# Nanobody design against a leucine-rich repeat protein from Saliceae

The target was a leucine-rich repeat-containing N-terminal plant-type domain-containing protein from Saliceae, possibly just one domain of it. The site spanned several strands and their adjoining loops.

Target sequence: MSSWNDSIHFCNWVGVSCSLSNGRVVTLNLESQNLVGSIPPSIGNLTYLTGINLLNNSFHGELPEELGRLSRLQHFNVTFNFFGGRIPTNITHCTELTVLSVGGNKLPGEIPHQISSLTKLVFLNLGDFDSS

Starting nanobody: QVQLVESGGGLVQAGGSLRLSCTASGRTDDPSFYAWFRQAPGKEREFLATVLWQNGRTYYMDSVKGRFTISRDKGKNTVYLQMDSLKPEDTAVYYCTALRFRGGPKIYWGQGTQVTVSS

Predicted complex (target, then binder):
Amino acid sequence: MSSWNDSIHFCNWVGVSCSLSNGRVVTLNLESQNLVGSIPPSIGNLTYLTGINLLNNSFHGELPEELGRLSRLQHFNVTFNFFGGRIPTNITHCTELTVLSVGGNKLPGEIPHQISSLTKLVFLNLGDFDSS
Amino acid sequence: QVQLVESGGGLVQAGGSLRLSCTASGRTDDPSFYAWFRQAPGKEREFLATVLWQNGRTYYMDSVKGRFTISRDKGKNTVYLQMDSLKPEDTAVYYCTALRFRGGPKIYWGQGTQVTVSS
């Protein structure tokens, strides 16, 4: 965890933006980079994240429950990838969410009923349930 | 700083067509994408379709796929929703929205345009 506090050079990485006031990672913008991979559970350690944009890549795997640790997250967009599994119920811990967009993936379509507790959501794209 | 203005709504008979337009005004960096939502009386706002601004890639909810077509014209800063084979169930206020990520995440909404489909 201390390496994240000292990792100012993360802020030089493509798609990574940091707060000028504390040097912490605040956004990940990897839109349309032809990327293949998965979201690691360690994403939950970047607690200053306000935005994650993985729009239009080839990411796969499941959305990790550790996304729920991101209490400042306002914007989560993974539209147009190959994510599977269900949306983790812990996403409801991201009480600042205004955008949740996961359409165009391989999610089986089970939506946490607790999504209604995210009262700040104004842009919600859960996609259709894929046919199998 | 960015304003989205929808137009093209109105009254139409079932089976008919309408084309909605959403024009952006104000200077801003390119959005990640535009989307259309709708809200019928007494119902939650419903996502319909999206278009990526840069390359025009689209995604549609099954409820409108094959009947609605989203598109964009970068030169006019305008997004369209062509709605064909309209049904009374399509009656709603239609909202245009834009998502921008560069400089921090931001979302913009239009004020909506009414579409009424008579049986």

Residues were numbered sequentially along each chain, not by an antibody scheme. All structures and binding effects were computational predictions, with no experimental measurements.

## Trial 1

The first variant, p.Thr97Leu + p.Leu99Thr, altered two CDR3 residues. Both had touched target Phe123, and binder Leu99 also met target His75 and Val99. Predicted affinity was much lower, with no reliable pose. Added bulk at 97 or lost hydrophobic surface at 99 could have been responsible.

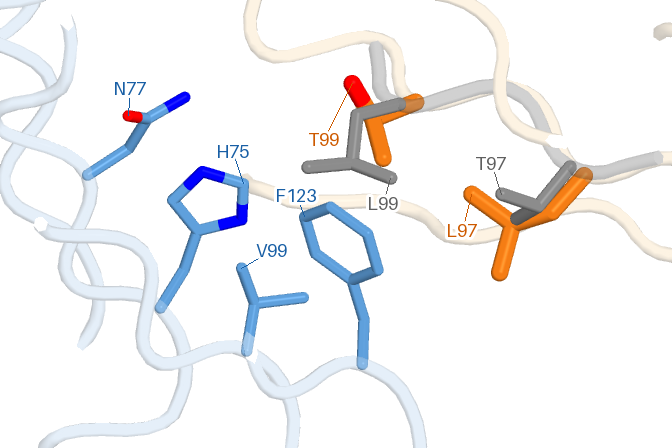
Binder p.Thr97Leu + p.Leu99Thr near target His75, Val99 and Phe123, with old side chains gray, new ones orange and target residues blue. The close-ups each come from a single predicted structure, whose polar contacts are dashed; the description keeps to bonds found in a majority of the models.

## Trial 2

In CDR2, p.Leu52Val shortened a side chain resting against target Leu55, Asn56 and Phe80. The variant ranked about level with the starting design, which remained the current lead. Valine kept both hydrophobic partners but lost Asn56, while binder Ser32 gained a hydrogen bond to target Asn53. A smaller branched group apparently sufficed.

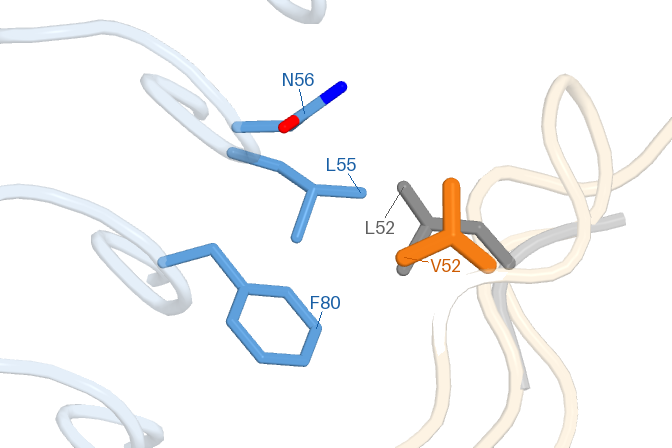
Binder p.Leu52Val with target Leu55, Asn56 and Phe80.

## Trial 3

The CDR3 mutation p.Phe101Arg replaced a ring lying across target Asn29, Gly51, Ile52, Asn53 and His75. It was predicted to weaken binding sharply, and no dependable pose emerged. A flexible, charged chain was probably a poor cover for this stretch of strands.

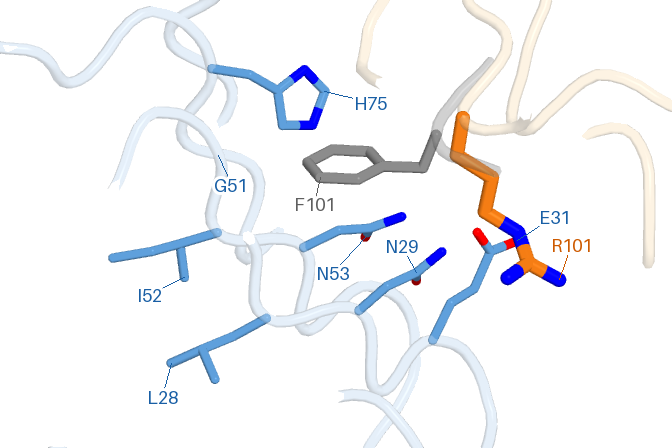
Binder p.Phe101Arg near target Asn29, Gly51, Ile52, Asn53 and His75.

## Trial 4

Binder Phe33 in CDR1, which contacted target Leu55, Asn77 and Phe123, was changed by p.Phe33Lys. The variant ranked far lower and could not be placed reliably. Lysine's length or positive charge may have suited this spot badly.

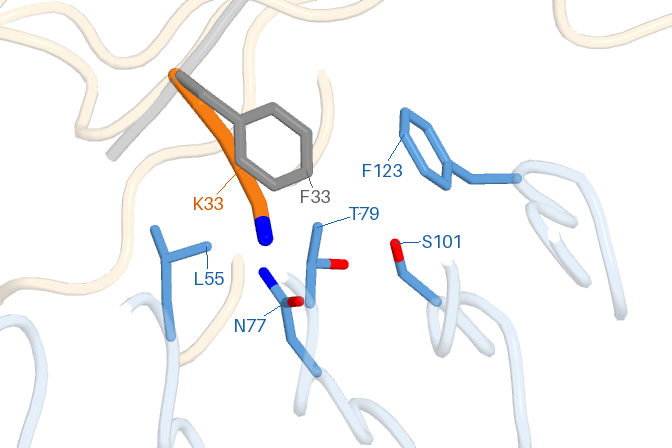
Binder p.Phe33Lys, laid onto the earlier design's pose, near target Leu55, Asn77 and Phe123.

## Trial 5

With p.Phe101Ser, a small hydroxyl side chain replaced the ring spanning target Asn29, Gly51 to Asn53, and His75. Predicted affinity was far lower, and the pose was uncertain. Serine presumably left uncovered much of the surface that a larger nonpolar group could bury.

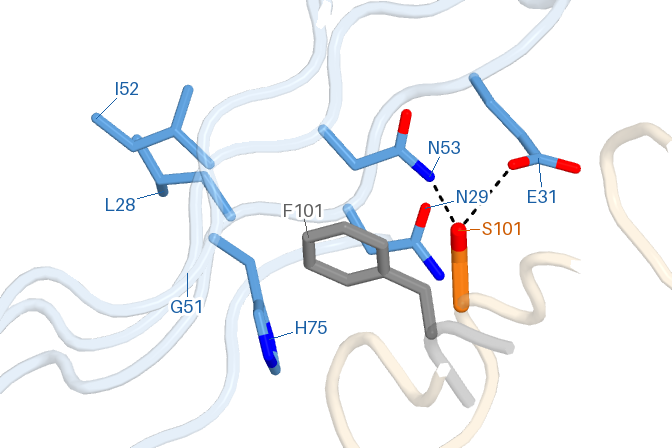
Binder p.Phe101Ser near target Asn29, Gly51, Asn53 and His75.

## Trial 6

The mutation p.Ser32Leu replaced a CDR1 serine that hydrogen-bonded to target Glu31. It was predicted to weaken binding greatly, leaving no trustworthy pose. Leucine may have been too bulky and hydrophobic to sit beside the carboxylate.

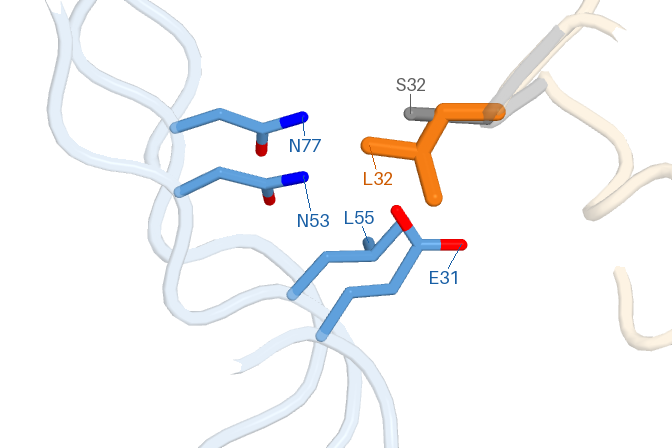
Binder p.Ser32Leu, laid onto the earlier design's pose, near target Glu31, Asn53 and Leu55.

## Trial 7

Next, p.Leu52Met put an unbranched chain where leucine had met target Leu55, Asn56 and Phe80. This ranked much lower and gave no convincing complex. Since valine had been tolerated, the position seemed to need compact shape as well as hydrophobicity.

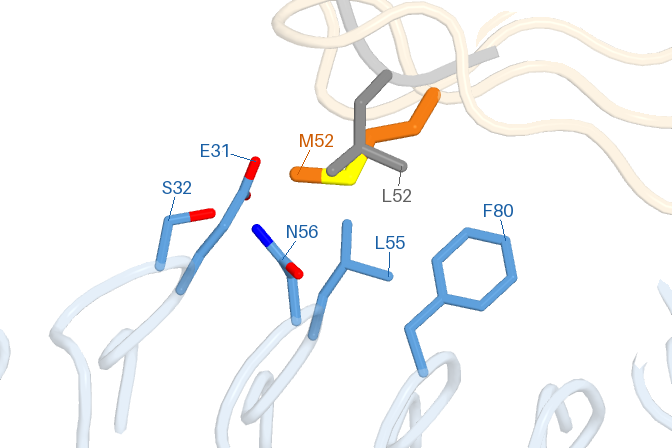
Binder p.Leu52Met near target Leu55, Asn56 and Phe80.

## Trial 8

The pair p.Leu99Tyr + p.Phe101Lys changed a leucine touching target His75, Val99 and Phe123, and the ring covering target Asn29, Gly51 to Asn53, and His75. Predicted affinity was much lower, without a credible pose. Lysine fitted the pattern of polar replacements at 101, although the tyrosine could also have contributed.

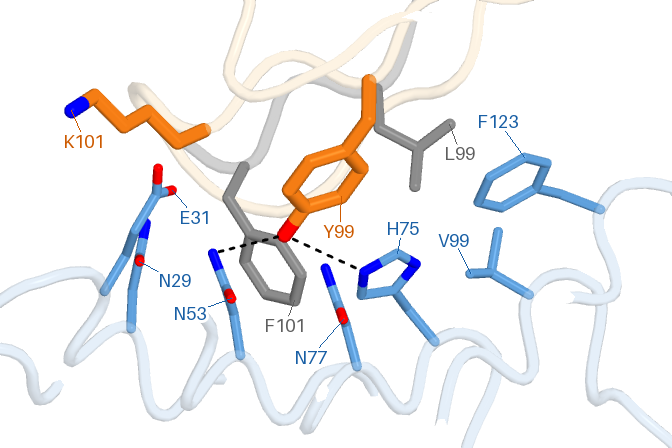
Binder p.Leu99Tyr + p.Phe101Lys near target Asn29, Asn53, His75, Val99 and Phe123.

## Trial 9

In p.Ser32Gly + p.Thr58Asp, the binder gave up the serine bonded to target Glu31 and a CDR2 threonine that only grazed target Phe80. The pair was predicted to strengthen binding and became the current lead.

Gly32 merely brushed target Glu31 and Leu55, and Asp58 stayed marginal to Phe80. Binder Thr50 gained contact with target Phe80, while binder Phe47 lost target Phe123 and binder Trp109 lost target Val122. The serine's hydrogen bond was evidently dispensable, but the contacts did not explain the gain, and neither mutation was tested alone.

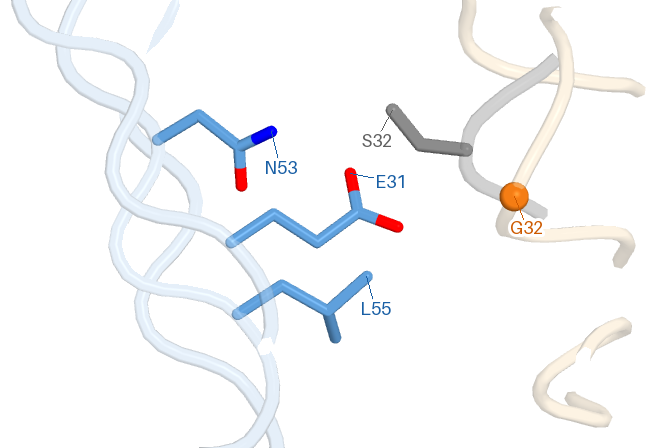
Binder p.Ser32Gly with target Glu31, Asn53 and Leu55.

## Trial 10

Arg57 in CDR2 hydrogen-bonded to target Asn56 and lay against target Phe80 before p.Arg57Pro. The variant ranked far below the current lead, with its placement unresolved. Proline lacked arginine's reach and donor groups, and may also have distorted the loop.

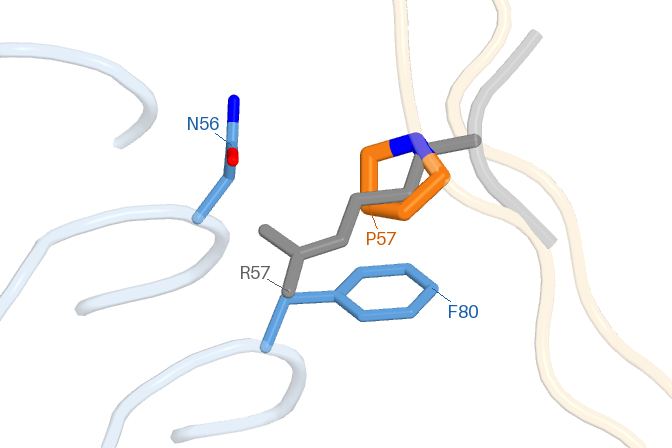
Binder p.Arg57Pro, laid onto the earlier design's pose, near target Asn56 and Phe80.

## Trial 11

The mutation p.Phe33Glu replaced a ring that, in the current lead, touched target Leu55, Thr79 and Phe123. Predicted affinity was higher, and the mutation was carried forward.

Glu33 retained target Leu55 and hydrogen-bonded to target Asn77. Binder Leu52 regained target Phe80, and binder Trp109 regained target Val122. A carboxylate can accept a hydrogen bond from asparagine's amide, which lysine cannot, and this plausibly outweighed losing the ring.

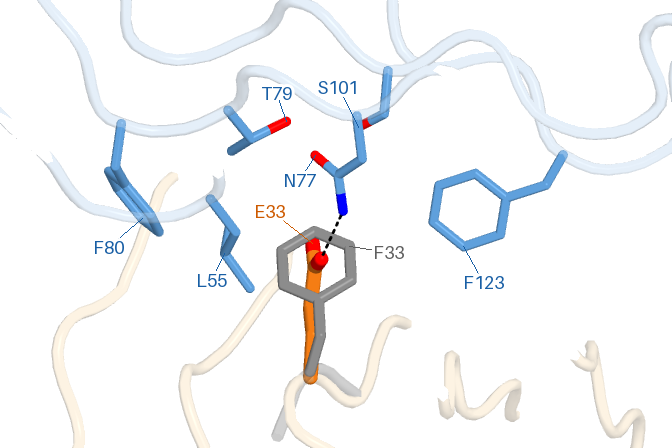
Binder p.Phe33Glu with target Leu55, Asn77, Thr79 and Phe123.

## Trial 12

With p.Arg57Trp, an indole replaced the arginine that engaged target Asn56 and Phe80. The change was predicted to weaken binding substantially. Tryptophan still leaned on Phe80 but made no hydrogen bond to Asn56, suggesting that a rigid ring could not substitute for arginine's flexible, polar reach.

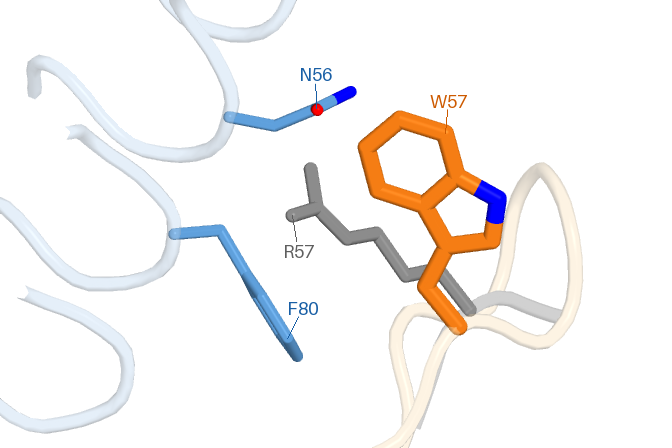
Binder p.Arg57Trp with target Asn56 and Phe80.

## Trial 13

In CDR2, p.Tyr59Val removed a tyrosine that touched target Phe80, Gly103, Gly104 and Gly127 and hydrogen-bonded to the backbone of target Asp128. The variant ranked higher and took over as the current lead.

Val59 contacted target Phe80, Gly127 and Asp128, and the nearby framework contacts shifted. Binder Tyr60 formed a backbone-to-backbone hydrogen bond with target Asp128, while binder Asp62 lost its backbone bond to that residue. Binder Met61 moved from target Gly127 and Asp128 to Leu126, and binder Phe47 gained target Leu124. The smaller side chain probably let this target loop settle better against the framework.

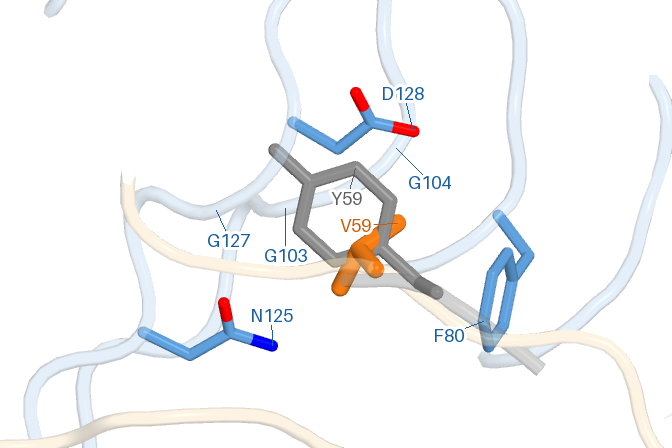
Binder p.Tyr59Val with target Phe80, Gly127 and Asp128.

## Trial 14

The mutation p.Phe101Ile replaced the ring now covering target Thr27 to Asn29, Gly51 to Asn53, and His75. Predicted affinity was essentially unchanged, and the current lead kept phenylalanine.

Isoleucine held those contacts except Leu28 and His75. Binder Pro105 gained target Thr50 and Gln74, while binder Arg57 lost its hydrogen bond to target Asn56, so that bond alone seemed not to be essential. Nonpolar bulk at 101 appeared to matter more than aromaticity.

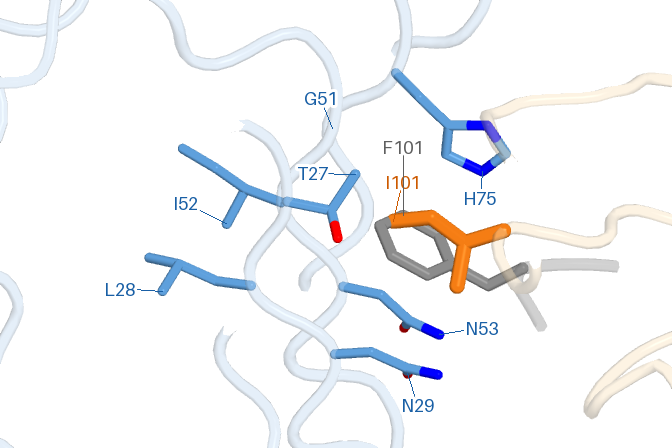
Binder p.Phe101Ile with target Thr27, Asn29, Gly51, Ile52 and Asn53.

## Trial 15

The pair p.Thr50Ile + p.Leu99Phe altered a CDR2 threonine lightly touching target Thr79, Phe80 and Asn125, and the leucine against target His75, Val99 and Phe123. It ranked much lower.

Binder Ile50 reached target Phe123, and binder Phe99 kept target Val99 and Phe123 but lost His75. Binder Phe47 lost target Leu124, and binder Asp62 approached the like-charged target Asp128. Crowding around Phe123 may have shifted the interface, though neither mutation could be singled out.

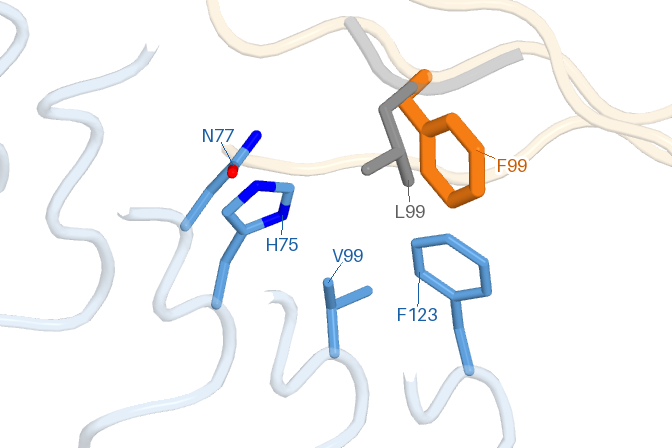
Binder p.Leu99Phe with target His75, Val99 and Phe123.

## What the predictions favored

The best design, from trial 13, carried p.Ser32Gly + p.Phe33Glu + p.Thr58Asp + p.Tyr59Val. It ranked far higher than the start, and its interface was modelled with confidence.

Final nanobody: QVQLVESGGGLVQAGGSLRLSCTASGRTDDPGEYAWFRQAPGKEREFLATVLWQNGRDVYMDSVKGRFTISRDKGKNTVYLQMDSLKPEDTAVYYCTALRFRGGPKIYWGQGTQVTVSS

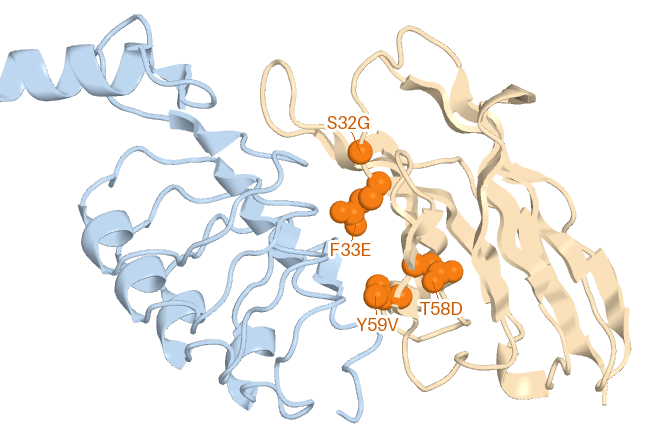
The final complex, with the target pale blue, the binder pale orange and side chains differing from the start as orange spheres.

In CDR3, the predictions favored a sizeable nonpolar residue at 101, phenylalanine or isoleucine, over the target strands around Asn29 and Gly51 to Asn53. Binder Leu99 covered target His75, Val99 and Phe123, with binder Ala35 and Phe37 also meeting Phe123. Every variant that changed Leu99 ranked far lower, though always with a second mutation.

In CDR1, they favored a small residue at 32 and glutamate at 33 to pair with target Asn77. In CDR2, target Phe80 was best served by leucine or valine at 52, arginine at 57 (which also reached target Asn56) and valine at 59, beside the backbone pairing of binder Tyr60 with target Asp128.

The predictions argued against polar or positively charged residues at binder position 101, leucine at 32, lysine at 33, methionine at 52, proline or tryptophan at 57, and enlarging 50 and 99 together.